# Designing a minibinder for a YCII-related protein from Trametes

The surface this binder covers is mostly helical. Alanines and a leucine form a low, nonpolar patch, bordered by threonines, glutamines, a lysine and a phenylalanine. It belongs to a YCII-related domain-containing protein from Trametes, and the sequence here may be just one domain.

Target: MSASTPTLNLFHVYAVDKPDSQRTKHAAQHLAQNTPHFQSGVIRLGGALLPADTKSTDPDATTKLNGSFIIVQAESIDVVWGLIKKDVFYTSGEVWDLEKIFVTPVFIPLKEAKFY

Starting binder, 93 residues: QSRRETVESFKSFREQARKSGDPKKIAQFVDFGLKQFLEYVKKMIEEGDLEDVEEGLDEMEELIPFLGDDERKKREFRKRINELRKILEEKRQ

A model of the two together, with the target as the first chain:
Amino acid sequence: MSASTPTLNLFHVYAVDKPDSQRTKHAAQHLAQNTPHFQSGVIRLGGALLPADTKSTDPDATTKLNGSFIIVQAESIDVVWGLIKKDVFYTSGEVWDLEKIFVTPVFIPLKEAKFY
Amino acid sequence: QSRRETVESFKSFREQARKSGDPKKIAQFVDFGLKQFLEYVKKMIEEGDLEDVEEGLDEMEELIPFLGDDERKKREFRKRINELRKILEEKRQ
């Protein structure tokens, strides 16, 4: 008799950069910290924010990144905050505006997405 | 000191890429990472902060194989890295 796998809750994290963000300075460590989470599925989806006047198809879009978003599977919001507070974008004090990090539970009705 | 931290961060990311069991996913992260690393190294060179820049470029070159079979993309990143090497050499004179 197989036990059902517990369904983990989903959370959206929206983090806005400081105006003088040092995102590229910390990018390698940030990616190193989060690659395992994408591989394990703790982070189901993630990306970076763009300014309102920048399109994702602009050839220089990746030079204008000004925030982060992720969808996290976790047992609780406290687990999600644990991940956030260990991230170099948080701990460095040089990337995210710590007053503009928003975590909310989400319901996602379309469970699979294809973006291209 | 912060320049040395950058090189160590490139090495740390390469280690995670090497441990990955998902080559398609890691290729996407490496592509995204290299774009950002190039921007930071370019800034370091422009600001005259040249210590460890050559080692940083070497570490970025070591990430290129993780892009998989996309030979055009590999050539594009190698070209951009080599352009920065030339600028670094000019700054050192």
């Amino acid at each position: 008799m197989s036990a059902s796998t517990p369904t983990l809750n989903l959370f959206h994290v929206y983090a806005v950069d400081k105006p003088d963000s040092q995102r590229t300075k910390h990018a390698a460590q940030h990616l190193a910290q989060n690659t395992p989470h994408f591989q394990s599925g703790v982070i189901r989806l993630g990306g970076a924010l763009l300014p309102a006047d920048t399109k994702s198809t602009d050839p220089d879009a990746t030079t204008k990144l000004n925030g982060s978003f992720i969808i996290v599977q976790a047992e609780s919001i406290d687990v999600v905050w644990g991940l956030i507070k260990k991230d170099v974008f948080y701990t460095s004090g040089e990337v995210w505006d710590l007053e503009k990090i928003f975590v909310t539970p989400v319901f996602i009705p379309l469970k699979e997405a294809k973006f291209y | 000191q912060s320049r040395r931290e950058t090189v160590e961060s490139f090495k740390s990311f390469r280690e995670q890429a090497r441990k990955s069991g998902d080559p398609k996913k890691i290729a996407q992260f490496v592509d995204f990472g290299l774009k950002q690393f190039l921007e930071y190294v370019k800034k370091m060179i422009e600001e005259g902060d040249l210590e460890d820049v050559e080692e940083g470029l070497d570490e970025m070159e070591e990430l290129i194989p993780f892009l998989g079979d996309d030979e055009r993309k590999k050539r594009e990143f190698r070209k951009r890295i080599n352009e920065l090497r030339k600028i670094l050499e000019e700054k050192r004179q």

The binder presents two helices. The first places S9, F10, F13 and Q16 along the target stretch from A28 to P36. The second runs from target F38, across A27, to T24 and T63.

All structures and binding outcomes here are computed predictions, not measurements. Each round makes several swaps in the binder and compares the result with the running best, initially the starting design.

## Round 1: S20Q/F29W/K35Y

Binder S20 hydrogen-bonds to target Q39, F29 rests on target F38, and K35 grazes target T62. With S20Q/F29W/K35Y, the binder is predicted to bind more loosely, so the starting design stays. W29 adds contact with target L31 and a hydrogen bond to T35, and Y35 settles against target T62. Q20 loses the hydrogen bond, which may outweigh those gains.

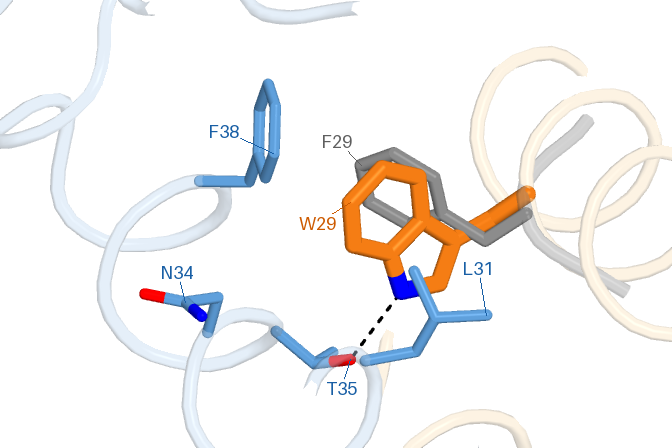
F29W near target L31, T35 and F38, with the old side chain gray, the new one orange and target residues blue. In every panel, a dashed line is a polar contact in that particular model; the text follows the consensus of the predictions, so the two can differ.

## Round 2: F13L/Q36L

Binder F13 covers target L31 and A32, while Q36 lies against target A27. The modelled hold becomes much looser, and the pair is dropped. L36 still meets target A27, but L13 sits against target T35 instead. Uncovering the nonpolar patch is the likelier cost.

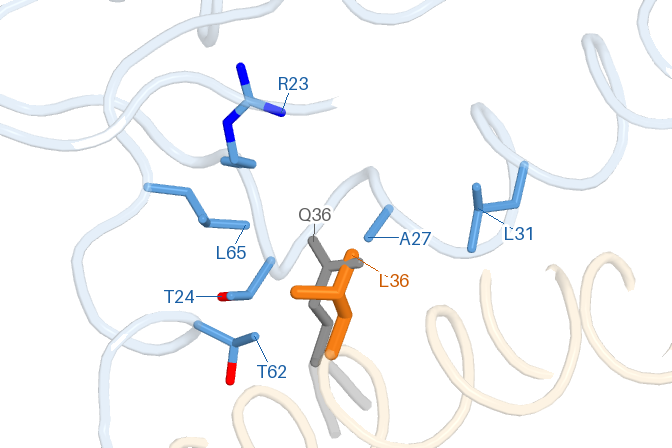
Q36L among target T24, A27, T62 and L65.

## Round 3: F32G/F37W/Y40W

Binder F32 touches target L65, F37 spans target A27, A28 and L31, and Y40 leans on target T24 and K25. This variant will presumably bind far more weakly, and it is discarded. The prediction finds no reliable placement for it. Glycine removes a side chain and tends to destabilize helices, but no single swap can be blamed.

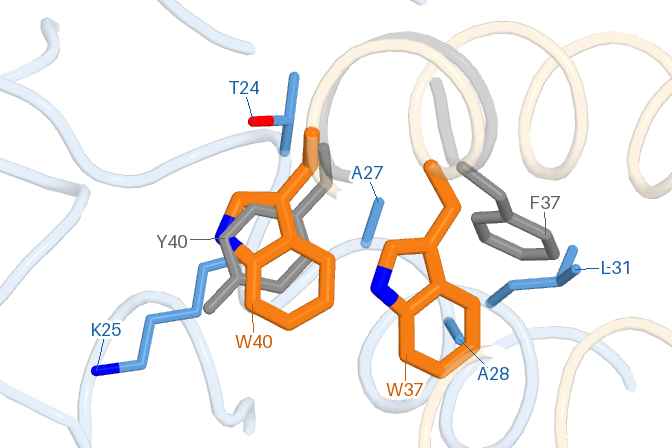
F37W and Y40W beside target T24, K25, A27, A28 and L31.

## Round 4: F29Y/Y40F/K43S

Binder F29 meets target F38, Y40 meets target T24 and K25, and K43 hydrogen-bonds to target Q22. The binder is predicted to bind more loosely, leaving the running best unchanged. Both new rings keep their partners. The short S43 no longer holds on to the target, a possible source of the loss.

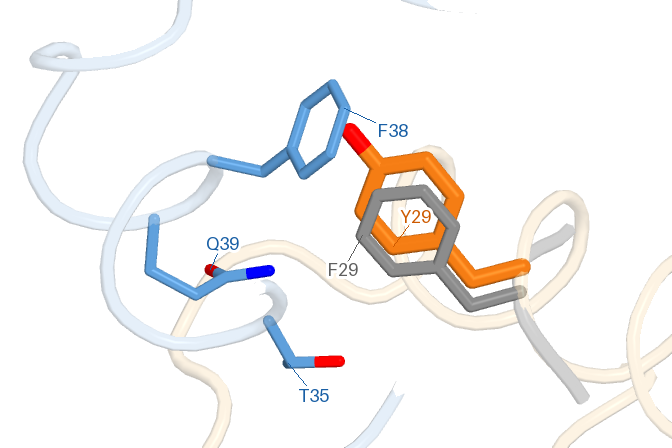
F29Y next to target T35, F38 and Q39.

## Round 5: S2Q/T6V/D22F

Binder S2 and T6 brush target K25, and D22 brushes target Q39. The computed hold is looser, so none is kept. Each new side chain engages its partner more fully, Q2 with a hydrogen bond. However, binder S20 and K43 lose their hydrogen bonds, perhaps cancelling the benefit.

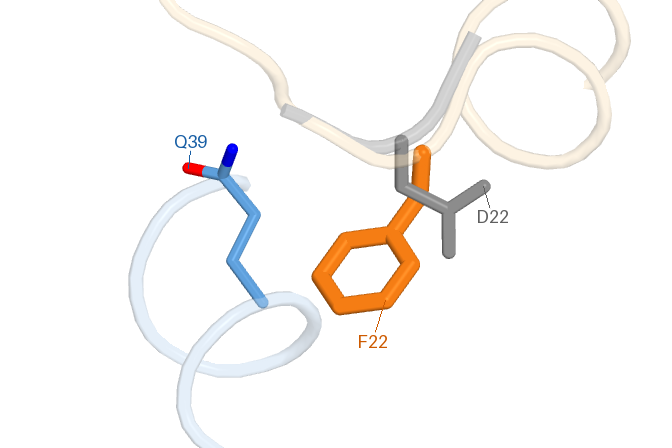
D22F beside target Q39.

## Round 6: E39I/Y40W

Binder E39 lies against target T63, and Y40 against target T24 and K25. This variant is expected to bind more strongly and becomes the running best. I39 bridges target T24 and T63, while W40 keeps the tyrosine's partners. Binder T6 and Q36 gain hydrogen bonds to the target backbone at K25 and T62, respectively.

Isoleucine plausibly suits the threonine methyl groups better than a charged glutamate does, and tryptophan offers a broad face to the lysine's hydrocarbon stem. The credit belongs to the pair.

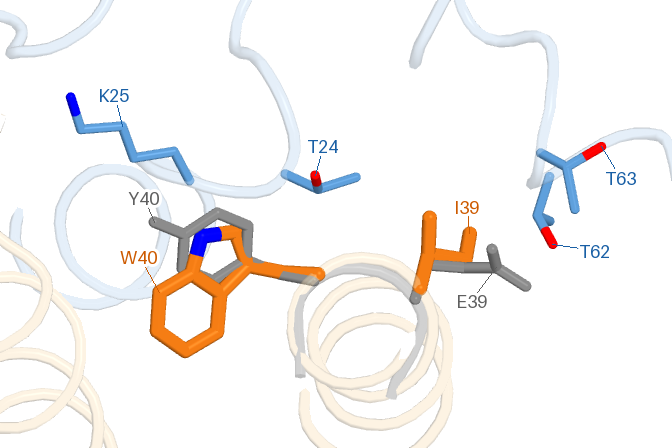
E39I and Y40W with target T24, K25, T62 and T63.

## Round 7: F13S/I39E

Binder F13 covers target L31 and A32, and I39 links target T24 and T63. The binder is predicted to bind far more loosely, and both swaps are rejected. No dependable complex emerges. Glutamate at 39 was compatible with docking in the starting design, so suspicion falls mainly on shrinking F13 to a small polar residue.

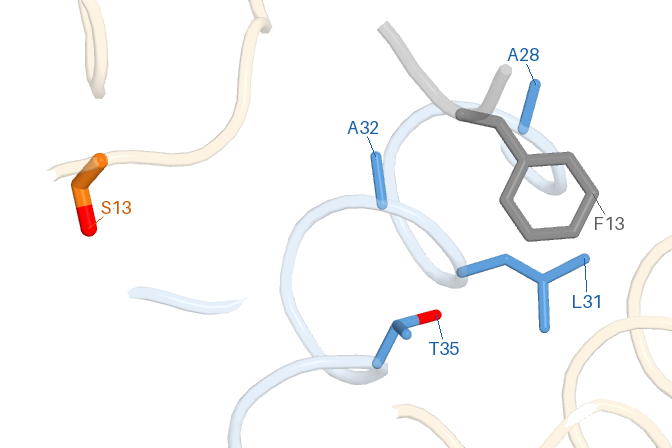
F13S, overlaid on the earlier design's pose, near target A28, L31, A32 and T35.

## Round 8: S9E/Q16L/F29Y

Binder S9 touches target A28 and Q29, Q16 touches target A32, T35 and P36, and F29 now touches target T35 and F38. The predicted hold is much looser, and the running best stands. The binder's placement becomes uncertain. Y29 still allowed docking in round 4, which hints that the first-helix swaps contribute.

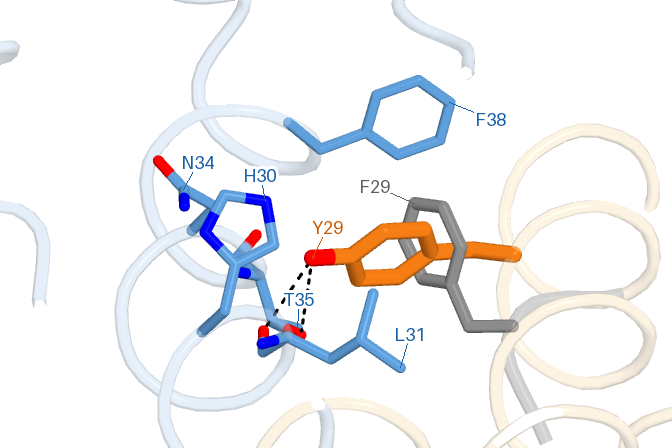
F29Y near target L31, T35 and F38.

## Round 9: S12E/F37A

Binder S12 only skims target A32, whereas F37 covers target A27, A28 and L31. This variant will presumably bind on par with the running best, which is retained. E12 now rests on target A32, and A37 makes no consistent contact. Either the ring matters less than its contacts suggest, or E12 compensates.

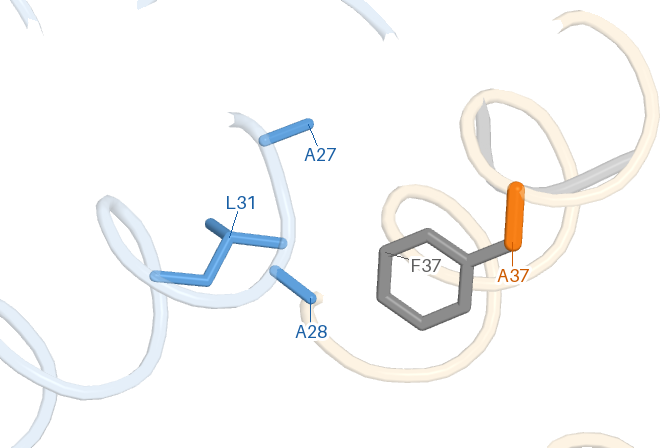
F37A opposite target A27, A28 and L31.

## Round 10: F13I/Q36L/F37T

Binder F13 and F37 share the patch around target L31, while Q36 touches target A27 and hydrogen-bonds to the T62 backbone. The binder is predicted to bind much more loosely, so the set is dropped. I13 keeps target L31 and A32, L36 reaches target T24, A27 and L65, and T37 makes only glancing contact. The backbone hydrogen bonds from binder T6 and Q36 disappear. Without either ring, the patch may be too thinly covered.

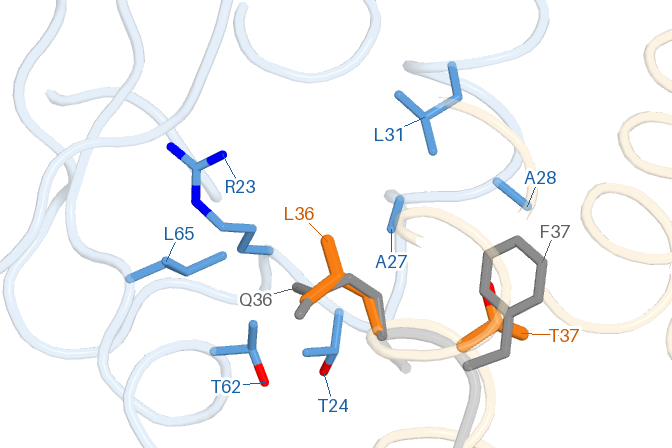
Q36L and F37T near target T24, A27, A28, L31 and L65.

## Round 11: F29K/W40F

Binder F29 lies on target T35 and F38, and W40 on target T24 and K25. The modelled hold is far looser, and neither swap survives. The complex cannot be placed with confidence. F40 docked in round 4, so a charge beside the target's phenylalanine is the stronger suspect.

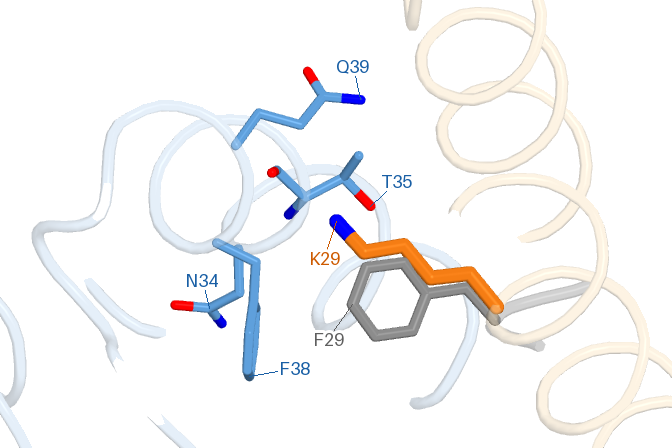
F29K, overlaid on the earlier design's pose, near target T35, F38 and Q39.

## Round 12: S2L/F29L/I39V

Binder S2 skims target K25, F29 contacts target T35 and F38, and I39 contacts target T24 and T63. Weaker binding is expected, so the running best stays. L2 rests on target K25 and L29 keeps the ring's partners, but V39 misses target T63, and binder T6 loses its hydrogen bond. Valine may be too short to span both threonines.

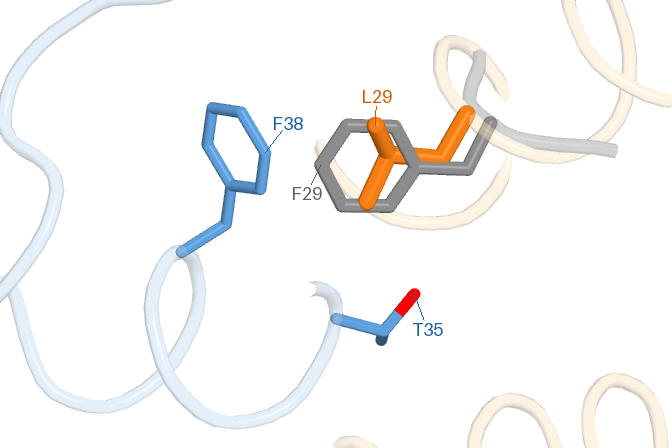
F29L against target T35 and F38.

## Round 13: F10V/F13Q/F29R

These binder phenylalanines cover target A28 (F10), L31 and A32 (F13), and T35 and F38 (F29). The variant is predicted to bind far more loosely and is set aside. It has no trustworthy docked arrangement. Trading three rings for a smaller, a polar and a charged side chain probably removes too much nonpolar surface.

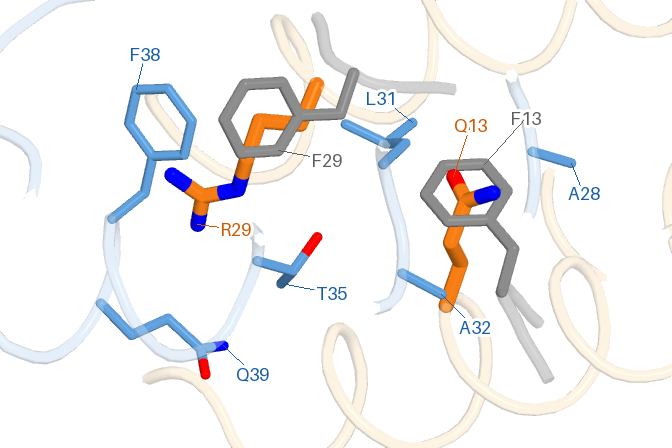
F29R and F13Q near target L31, A32, T35 and F38.

## Round 14: G33P/W40D

Binder G33 sits just within reach of target L31, and W40 lies along target T24 and K25. The computed hold is much looser, and the running best is unchanged. The prediction settles on no clear binding mode. Proline may disrupt the second helix, and aspartate cannot supply the tryptophan's broad face, even with a lysine nearby.

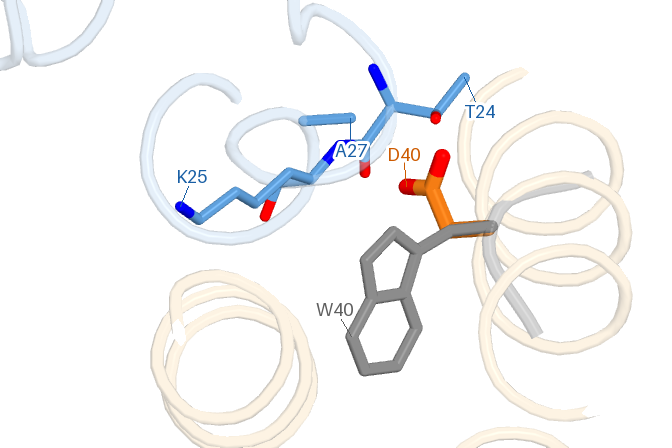
W40D, overlaid on the earlier design's pose, near target T24, K25 and A27.

## Round 15: F13M/Q16D/F32R

Binder F13 contacts target L31 and A32, Q16 contacts target A32, T35 and P36, and F32 now contacts target L31 and L65. This variant will presumably bind far more weakly, and it is rejected. Its position on the target is unresolved. Besides losing F13, it brings charges to largely nonpolar surface, and either could be responsible.

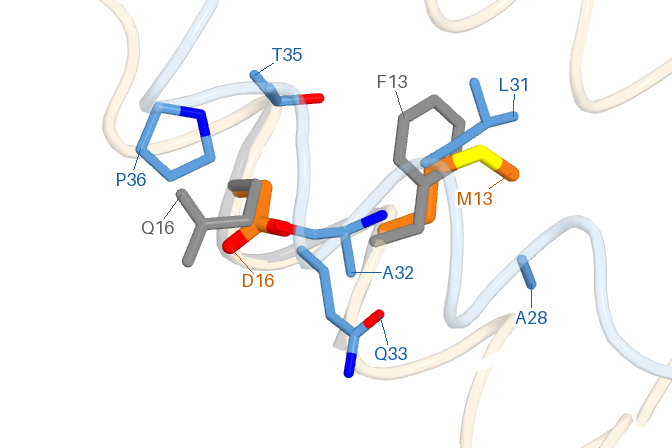
F13M and Q16D, overlaid on the earlier design's pose, near target L31, A32, T35 and P36.

## Round 16: K25R/W40L

Binder K25 hydrogen-bonds to the backbone of target F38, and W40 covers target T24 and K25. The binder is predicted to bind more loosely, so the pair is not kept. R25 preserves the hydrogen bond and also leans on target F38. L40 keeps the same partners, though presumably over less area, and binder T6 loses its hydrogen bond.

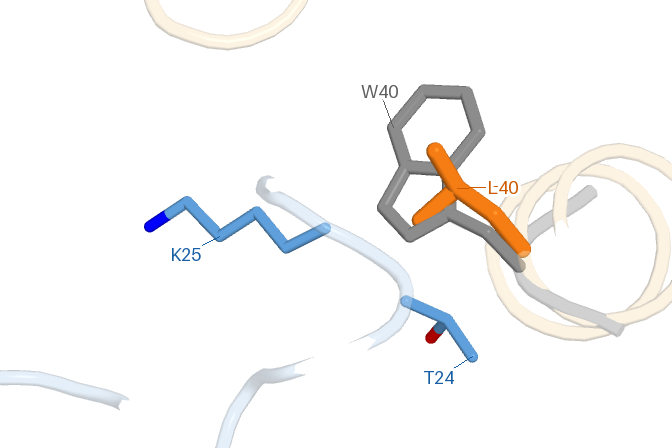
W40L beside target T24 and K25.

## Round 17: K25L/F29I/Q36L

Binder K25 and Q36 hydrogen-bond to the target backbone at F38 and T62, Q36 also touches target A27, and F29 touches target T35 and F38. The predicted hold is tighter, making this the running best. L25 lies against target F38 and Q39, I29 against F38, and L36 against A27.

Nonpolar contact around the target's phenylalanine apparently repays the lost hydrogen bonds, though no swap is isolated. Q36L also appeared in rounds 2 and 10, which suggests that replacing F13 was the larger problem there.

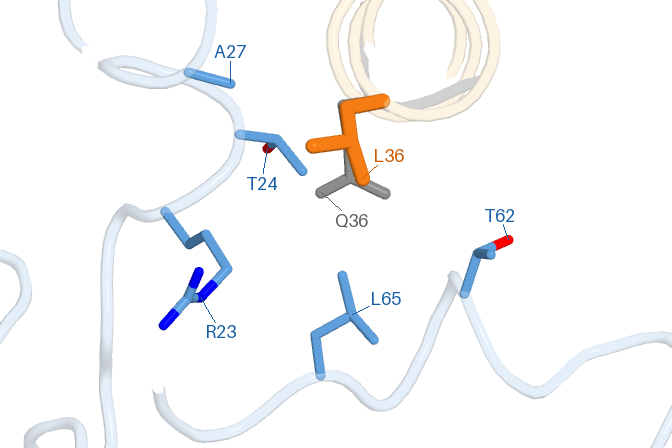
Q36L near target T24, A27, T62 and L65.

## Round 18: T6I/I29L/I39A

Binder T6 touches target K25 and hydrogen-bonds to its backbone, I29 meets target F38, and I39 bridges target T24 and T63. This variant is expected to bind more weakly, and the running best remains. I6 touches the lysine but has no hydroxyl for the bond, L29 shifts to target T35, and A39 merely grazes target T24. Each loss could contribute.

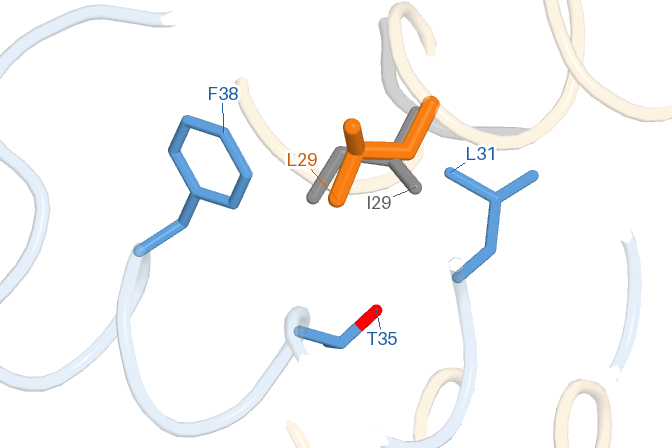
I29L near target L31, T35 and F38.

## The resulting design

The overall best comes from round 17 and carries K25L/F29I/Q36L/E39I/Y40W. It is predicted to bind far better than the starting design, with a confidently modelled interface.

Final binder: QSRRETVESFKSFREQARKSGDPKLIAQIVDFGLKLFLIWVKKMIEEGDLEDVEEGLDEMEELIPFLGDDERKKREFRKRINELRKILEEKRQ

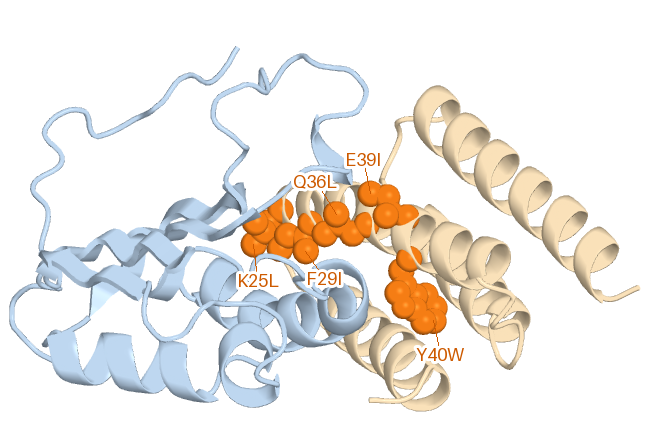
The final complex, with the target pale blue, the binder pale orange and side chains that differ from the start as orange spheres.

## What this target wants

The predictions favor a phenylalanine at binder position 13, over target L31 and A32. Every variant replacing it fared much worse, even with another nonpolar residue, although each carried other swaps. Its neighbors S9, F10 and Q16 are best left in place, as is F32 against target L65, on similarly indirect evidence. F37 appears more negotiable.

At one end of the second helix, the predictions favor L25 and I29 together against target F38. Larger rings, charges and even leucine at 29 appeared only in variants with weaker predicted binding. At the other end, they favor an isoleucine at 39 that spans target T24 and T63, and a tryptophan at 40 along target T24 and K25. Leucine at 36, over target A27, is compatible with this arrangement.

Small hydroxyl side chains suit the rim, where binder T6 bonds to the backbone of target K25 and S20 to target Q39. The predictions argue against shrinking 39 or 40, placing charges on the nonpolar patches, or introducing glycine or proline into the second helix. Extra contacts alone are a poor guide, since several variants gain them and are still predicted to bind more weakly.